# A minibinder for a DUF6869 domain-containing protein

The starting design is a 93-residue helical minibinder that rests its third helix against a DUF6869 domain-containing protein from Actinomycetes.

Target: MDEVDDEWSEASVDQSGVCTWSRCDGPVLWGSMAEVASQYWNDSDYRRAKGVYGPAQEFVASLTRSGSPAAIDAIQALVDAAITDAELEFVGAGPLEDLVSHSGHASKFVDDVERRARQQPRFRQAVASMWLGAKVPEHVRARLAAFGAAPLGPESKPKRRK

Starting design: MSLEEGIEKLADKFEELYEDGELLEEESFDELEKHLEEVVKHLSPVMAFKFIRYFKHAVADAKAEGDEEEAEEIFADAMITIIQQLQKELAKR

In silico complex, binder last:
Amino acid sequence: MDEVDDEWSEASVDQSGVCTWSRCDGPVLWGSMAEVASQYWNDSDYRRAKGVYGPAQEFVASLTRSGSPAAIDAIQALVDAAITDAELEFVGAGPLEDLVSHSGHASKFVDDVERRARQQPRFRQAVASMWLGAKVPEHVRARLAAFGAAPLGPESKPKRRK
Amino acid sequence: MSLEEGIEKLADKFEELYEDGELLEEESFDELEKHLEEVVKHLSPVMAFKFIRYFKHAVADAKAEGDEEEAEEIFADAMITIIQQLQKELAKR
Repeated sequence: MDEVDDEWSEASVDQSGVCTWSRCDGPVLWGSMAEVASQYWNDSDYRRAKGVYGPAQEFVASLTRSGSPAAIDAIQALVDAAITDAELEFVGAGPLEDLVSHSGHASKFVDDVERRARQQPRFRQAVASMWLGAKVPEHVRARLAAFGAAPLGPESKPKRRK
Repeated sequence: MSLEEGIEKLADKFEELYEDGELLEEESFDELEKHLEEVVKHLSPVMAFKFIRYFKHAVADAKAEGDEEEAEEIFADAMITIIQQLQKELAKR
């Protein structure tokens, strides 16, 4: 019911690091990914089951859906700005899982995700919160499982006949 | 309703819809989501978030699949996965 074919939106990051969420009712700008992350956490905290979607959430979701190179920078900024273990786990189960598992960009990002997980305990904690679905190539599932991500899907289940 | 009873009701409803050939109906997606929502109320906010998102992605994946038999297998496998993971959460108690 909420589809509008005339509406458009576009997430972009320029060479200076300015983040723009272009929408039909006007752009939202941030001077950096750090500012995106600050607003993301300020906007998101208490409607977790339904999701609270402000402009920062929409911007990050657009980057992850498209597989933008900027998506991993946004996720890193969310990790850097997270205060609690639960927030790190939400980054992992939310935008990081969206990028890797649900939007089909696992192969593009796995090397970067592994590198960050090896170097940063907080990033590794987010990785460990992911559930990896069947769309993630098997070799990527195994690599990320080494950092605690849960490879879920049909390999663990017998098929059922009709 | 306890976590154990909630998981049993979810599993029973899934089995019913699957056996009746109704698994991919919009009404079935809605009904399974409502059952899952009741179950995850017993879990931490992070775990509830994980289960609900996994379910919603499974629905989207099934709807995107053009072959109805493949779509049913995608969603059925996801539901089995959800139920097994819920049983693991129960076992931690």

Helix 3 lies across the target's Phe90, Ala93, Trp131 and Asp98, while helices 1 and 4 touch the target's C-terminal tail, from Leu152 onward. All structures and outcomes here are model predictions, not experimental measurements.

Each round mutates the template, the best design so far. Mutated residues are always the binder's, and their contact partners are the target's.

## Round 1: Asp61→Asn, Thr81→Arg

Asp61 forms a salt bridge with Lys135, and Thr81 rests on Leu152. The variant's affinity is estimated to be lower than the template's. The pose shifts, and Arg81 hydrogen-bonds to the backbone of Leu152 and Pro154. Asn61 keeps only a hydrogen bond to Lys135, so the lost charge pairing may outweigh those gains.

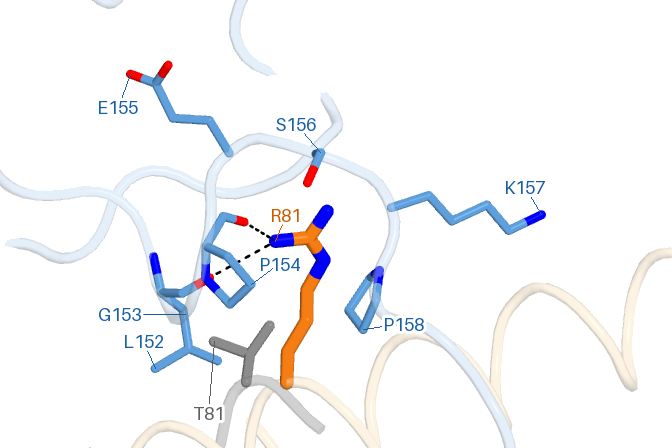
Thr81→Arg near target Leu152, Pro154 and Pro158, with the old side chain gray, the new one orange and the target blue. Here and below, any dashes link polar atoms that lie close in one sampled model; the text follows the consensus of the predictions, so the two can differ.

## Round 2: Arg53→Tyr, Ile80→Trp, Thr81→Gln, Gln84→Ser

Arg53 pairs with Asp98 and Thr81 touches Leu152, while Ile80 and Gln84 have no steady partner. These mutations are predicted to hurt binding badly. No reliable pose emerges. Removing the Asp98 salt bridge is one plausible cause among four changes.

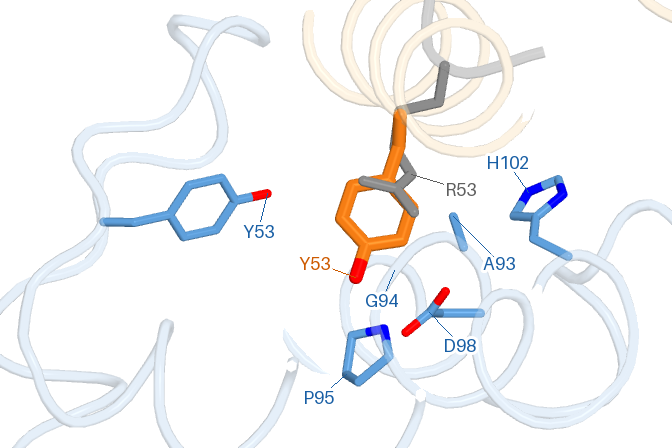
Arg53→Tyr near target Gly94, Asp98 and His102.

## Round 3: Pro45→Tyr, His57→Asn, Glu72→Asp, Gln84→Tyr

Pro45 grazes Phe90, and His57 hydrogen-bonds to Asp98 while leaning on His102. Glu72 and Gln84 lack steady contacts. This variant is dropped, with much worse predicted binding. Both tyrosines find packing and Asp72 pairs with Arg160, but Asn57 misses Asp98. The shifted binder also loses its Met47–Trp131, Asp61–Lys135 and Gln85–Leu152 contacts, which probably matter more.

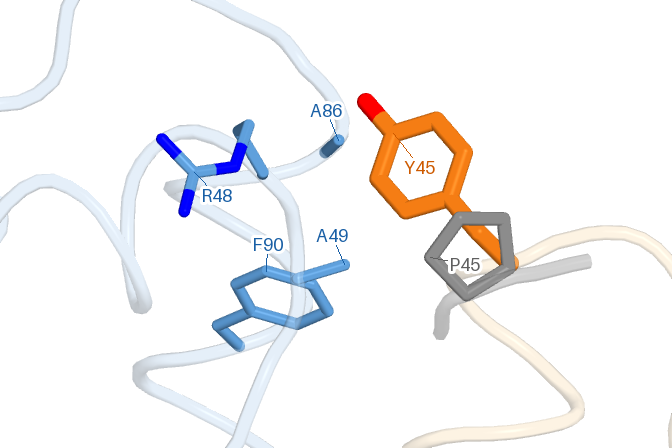
Pro45→Tyr near target Ala49 and Phe90.

## Round 4: Arg53→Tyr, Ile80→Met

These replace the arginine paired with Asp98 and an isoleucine without a steady partner. The modelled association is far weaker than the template's. Met80 reaches Pro158, and the new tyrosine lies against Gly94 and His102, but the pose moves and binder Val46 leaves Phe90. As in round 2, a neutral ring seems a poor substitute for a positive charge beside Asp98.

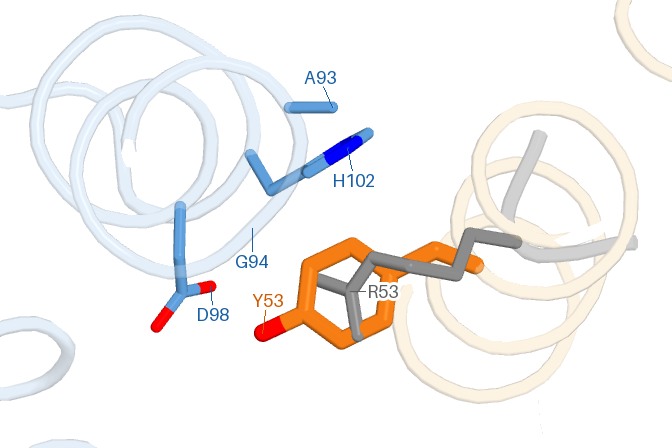
Arg53→Tyr near target Gly94, Asp98 and His102.

## Round 5: Lys50→Trp, Phe51→Val, Ile80→Asp, Thr81→Gln

Binder Lys50 lies along Ala93 and Trp131 and hydrogen-bonds to Ser129. Phe51 also touches Trp131, Thr81 touches Leu152, and Ile80 has no steady contact. Estimated affinity falls far below the template's. The binder finds no dependable placement, possibly because tryptophan cannot mimic lysine's slender reach and valine covers less of Trp131.

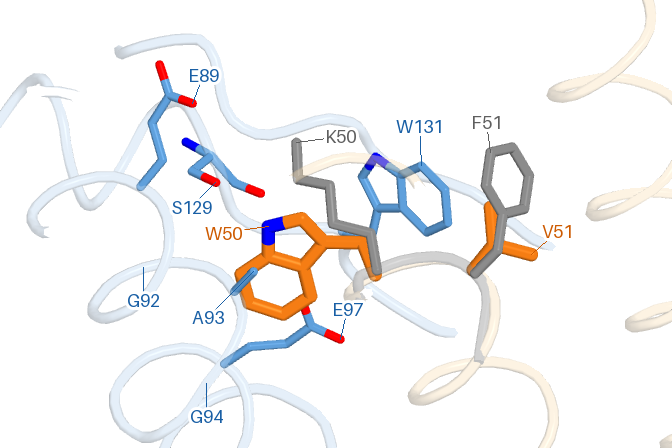
Lys50→Trp and Phe51→Val, overlaid on the earlier design's pose, near target Ala93, Ser129 and Trp131.

## Round 6: Thr81→Gln, Gln84→Trp

Thr81 sits on Leu152, and Gln84 has no regular partner. The pair is predicted to hurt binding greatly. Gln81 keeps Leu152, Trp84 only brushes Pro151, and binder Met47 loses Trp131 as the pose shifts. The bulky ring may be hard to accommodate here.

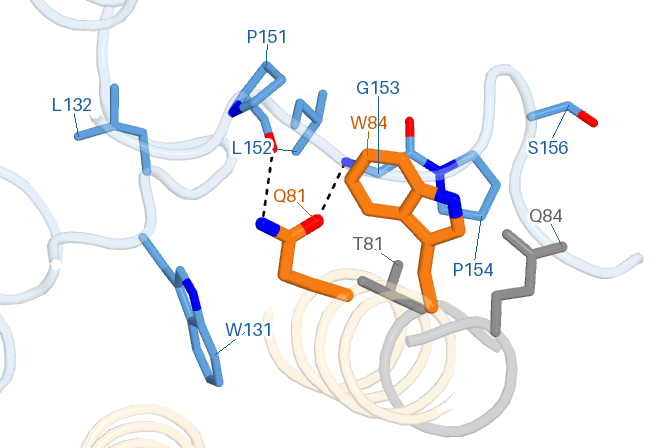
Thr81→Gln and Gln84→Trp near target Trp131, Pro151 and Leu152.

## Round 7: Phe49→Leu, Arg53→Met, Tyr54→His, Asp77→Glu

Phe49 covers Phe90, Ala93 and Gly94, and Arg53 pairs with Asp98. Tyr54 spans Trp131 and Leu152, and Asp77 touches Pro154. This variant is discarded, as its predicted binding is far worse. It has no trustworthy pose. Shrinking two aromatic side chains while removing a salt bridge probably strips too much from helix 3.

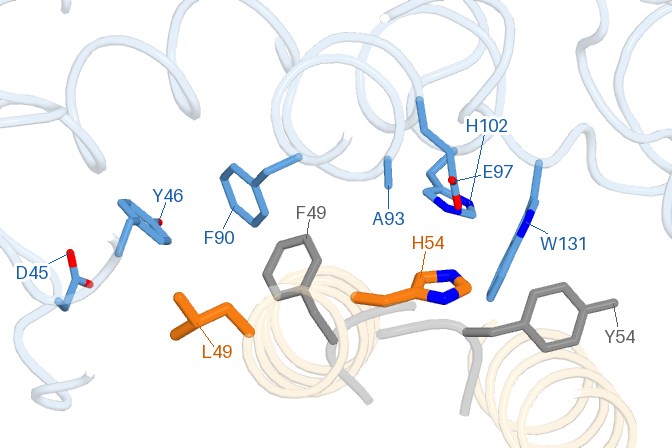
Phe49→Leu and Tyr54→His near target Phe90, Ala93 and Trp131.

## Round 8: Glu15→Tyr, Glu19→Lys, Glu72→Gln, Glu73→Gln

Of these glutamates, only Glu73 even grazes the target, at Lys159. The modelled interaction is about as strong as the template's. The pose shifts, but none of the replacements makes a steady contact, so little appears to be lost or gained.

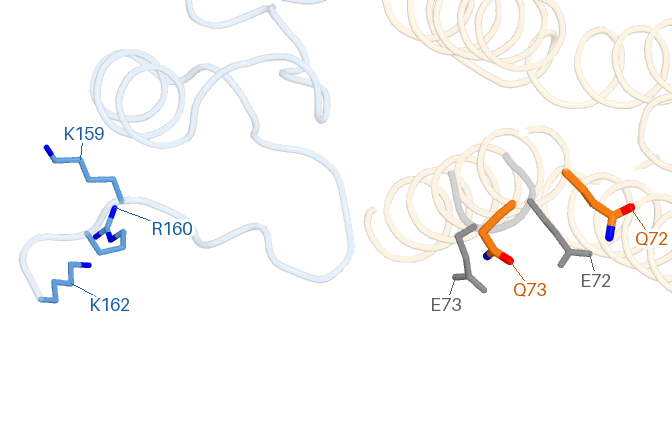
Glu72→Gln and Glu73→Gln near target Lys159, Arg160 and Lys162.

## Round 9: Met47→Arg, Asp61→Thr

Met47 lies against Trp131, and Asp61 pairs with Lys135. Affinity is estimated to be lower than the template's. Both replacements barely reach those partners, and binder Val46 loses Ala86. Poorer nonpolar packing and the missing salt bridge could each contribute.

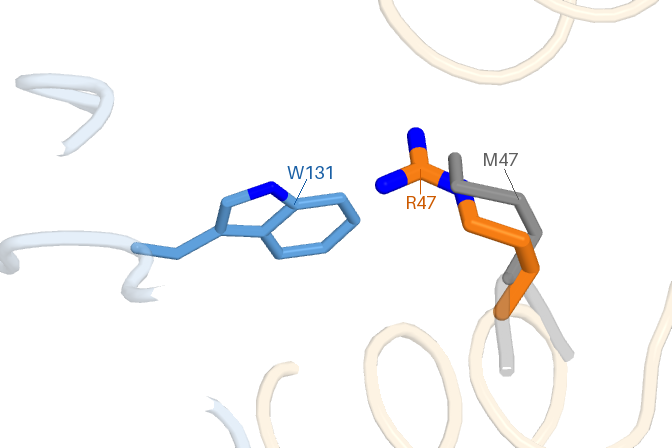
Met47→Arg beside target Trp131.

## Round 10: Lys50→Leu, Phe51→Met

Both original residues touch Trp131, and Lys50 also contacts Ala93 and hydrogen-bonds to Ser129. The change is predicted to hurt binding severely, leaving no credible pose. Hydrophobicity alone seems insufficient: leucine offers Ser129 no hydrogen bond, and methionine lacks a ring to set against Trp131.

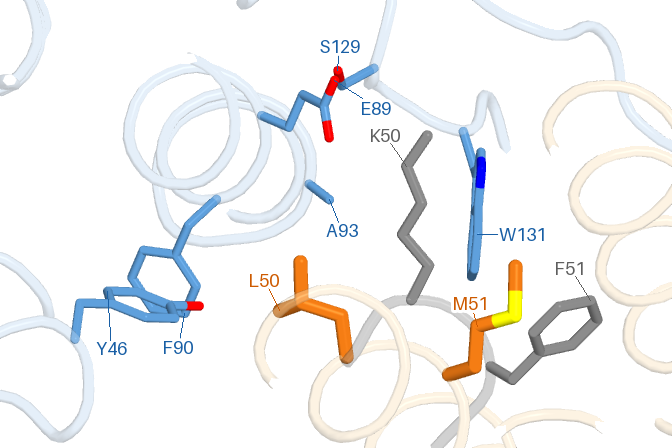
Lys50→Leu and Phe51→Met near target Ala93, Ser129 and Trp131.

## Round 11: Glu19→Arg, Lys50→Arg

Glu19 has no steady partner, while Lys50 engages Ala93, Trp131 and both the backbone and side chain of Ser129. The variant is set aside for worse predicted binding. Arg50 keeps most of these contacts but loses the side-chain hydrogen bond, and two salt bridges form elsewhere. Arginine may fit less neatly, or Arg19, which skims Lys162, may repel the basic tail.

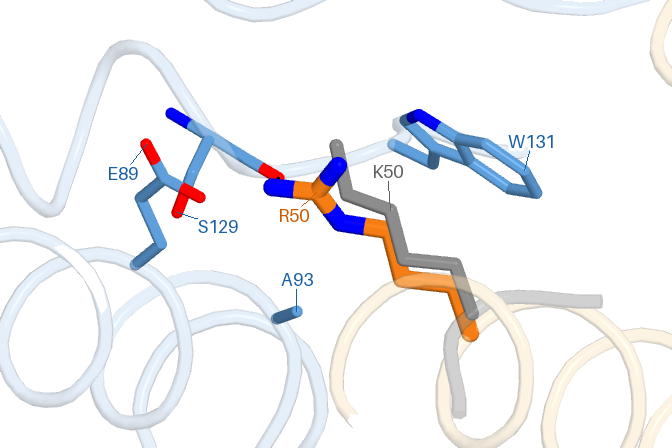
Lys50→Arg near target Ala93, Ser129 and Trp131.

## Round 12: Glu19→Arg, Val46→Asp

Glu19 makes no steady contact, and Val46 nestles against Ala86, Glu89 and Phe90. The computed interaction is much weaker than the template's, and no pose is convincing. Round 11 keeps a pose with Arg19, so suspicion falls on Asp46, a negative charge placed beside Glu89 on a largely nonpolar patch.

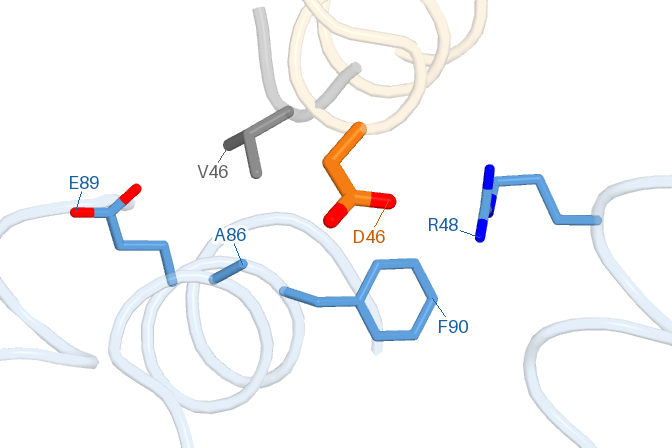
Val46→Asp near target Ala86, Glu89 and Phe90.

## Round 13: His35→Arg, Met47→Glu, His57→Lys, Gln85→Glu

His35 has no steady contact, Met47 touches Trp131, His57 meets Asp98 and His102, and Gln85 touches Leu152. Estimated affinity is below the template's. Arg35 stays unengaged and Glu85 keeps Leu152, but Glu47 leaves Trp131 and Lys57 retains only His102. Those losses echo rounds 9 and 3 and may explain the decline.

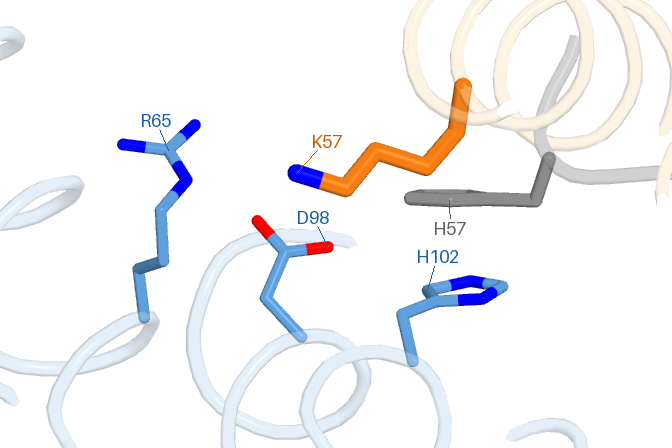
His57→Lys near target Asp98 and His102.

## Round 14: Glu15→Gln, Tyr18→Phe, Glu19→Asp, His57→Tyr

Neither glutamate has a steady partner. Tyr18 touches Arg160 and hydrogen-bonds to its backbone, and His57 meets Asp98 and His102. These mutations are predicted to help binding, and the variant becomes the template.

In the shifted pose, Gln15 and Asp19 hydrogen-bond to the backbone of Lys159 and Arg161 respectively, while Phe18 lies along Pro158 through Arg160. Tyr57 preserves both histidine contacts. Binder Glu72 and Glu73 gain salt bridges to Arg160 and Lys157. A fuller grip on the tail is the likely benefit, though no single mutation can claim it.

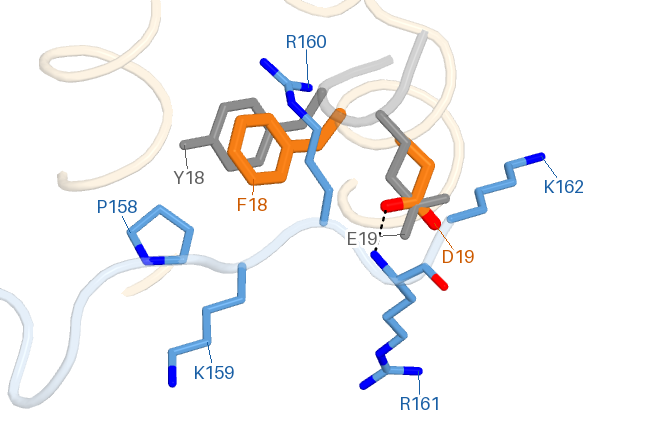
Tyr18→Phe and Glu19→Asp along target Pro158 through Lys162.

## Round 15: Pro45→Asp, Ile80→Val

Pro45 grazes Phe90, and Ile80 now rests on Pro154 and Pro158. This variant is kept as the new template, with better predicted binding. Val80 holds both prolines, and Asp45 only brushes Arg47 and Phe90. Elsewhere, binder Glu33 and Glu37 gain salt bridges to the target's Lys50 and binder Phe49 reaches Arg48, while contacts to Ala86 and the Ala93 backbone lapse. Engaging this basic loop may explain the gain better than either mutated residue's own contacts.

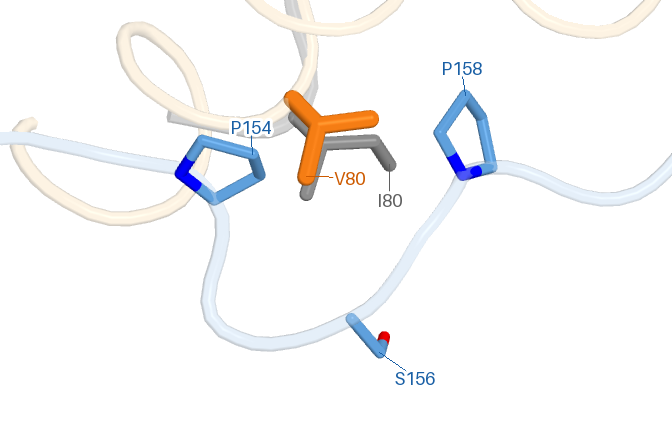
Ile80→Val near target Pro154 and Pro158.

## Round 16: Gln15→Glu, Phe18→Tyr, Asp19→Glu, Lys56→Arg

Three mutations restore the starting residues where helix 1 holds Pro158 through Lys162, and Lys56 touches the target's Lys50. The modelled association is weaker than the template's. Glu15, Glu19 and Arg56 make no steady contacts, and Tyr18 keeps only Arg160. This supports helix 1's role in round 14, although Arg56 may share the blame.

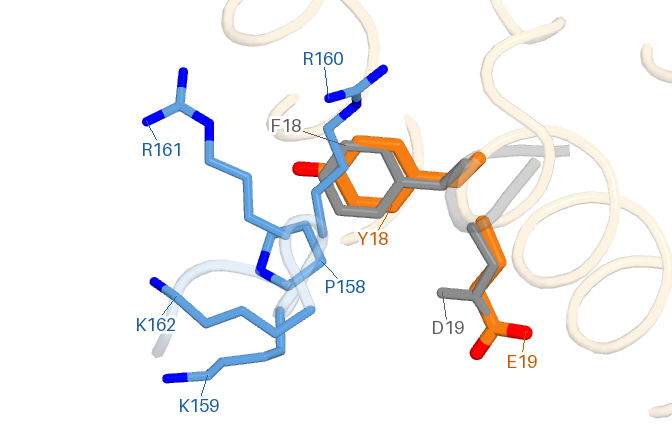
Phe18→Tyr and Asp19→Glu along target Pro158 through Lys162.

## Round 17: Glu73→Asn, Gln85→Asn

Glu73 pairs with Lys157, and Gln85 touches Leu152. Affinity is estimated to be close to the template's, which stays in place. Asn73 loses the salt bridge and Asn85 barely reaches Leu152, suggesting that both contacts are peripheral.

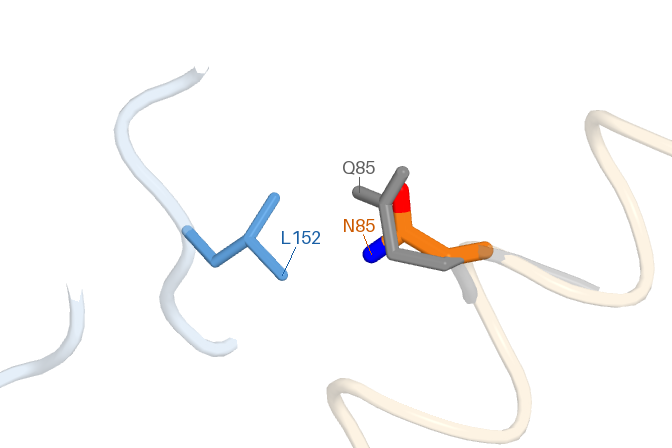
Gln85→Asn beside target Leu152.

## Round 18: Asp19→Glu, Glu33→Gln, Lys50→Ala, Gln84→Leu

Asp19 holds Arg161 and Lys162, and Glu33 pairs with the target's Lys50. The binder's own Lys50 meets Ala93, Trp131 and the Ser129 backbone, while Gln84 hydrogen-bonds to the backbone of Gly153 and Glu155. The set is predicted to hurt binding heavily, and no pose is dependable. Several polar anchors change at once, so the cause cannot be singled out.

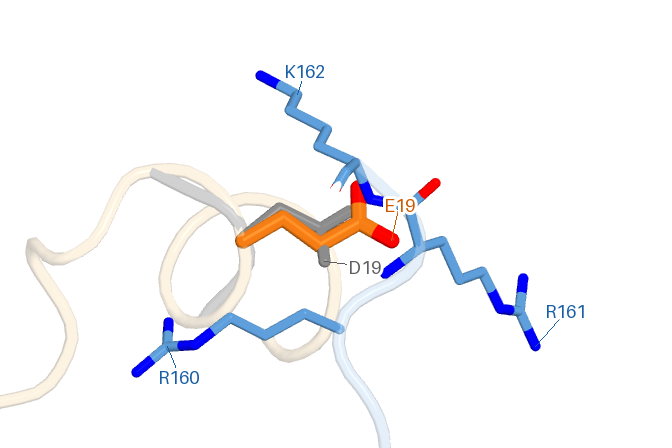
Asp19→Glu, overlaid on the earlier design's pose, near target Arg160, Arg161 and Lys162.

## The final design and what the target favors

The best design is the round 15 template, carrying Glu15→Gln, Tyr18→Phe, Glu19→Asp, Pro45→Asp, His57→Tyr and Ile80→Val. It is predicted to bind far better than the start, with a confidently modelled interface.

Final design: MSLEEGIEKLADKFQELFDDGELLEEESFDELEKHLEEVVKHLSDVMAFKFIRYFKYAVADAKAEGDEEEAEEIFADAMVTIIQQLQKELAKR

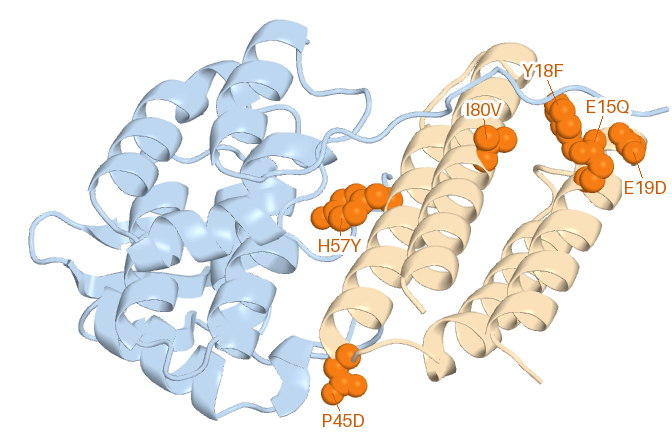
The final complex, with the target pale blue, the binder pale orange and side chains that differ from the start as orange spheres.

The predictions favor a conserved helix 3, though every round changes several residues, so individual preferences are inferred. Binder Val46 and Phe49 supply nonpolar cover for the target's Phe90, as Met47, Phe51 and Tyr54 do for Trp131. Position 50 favors lysine, reaching past Trp131 to Ser129. The target's Asp98 is best met by Arg53 and a hydrogen-bonding ring at 57, and its Lys135 by an acid at 61.

Around that core, the models favor holding the target's tail with backbone hydrogen bonds from Gln15, Asp19 and Gln84, and nonpolar packing from Phe18 and Val80. Acids at binder positions 20, 33, 37, 72 and 77 complement the target's basic tail and loop, while 73 and 85 appear tolerant. The predictions argue against charges at 46 or 47, bulky aromatics at 84, and trading helix 3's anchors for new contacts at the edge.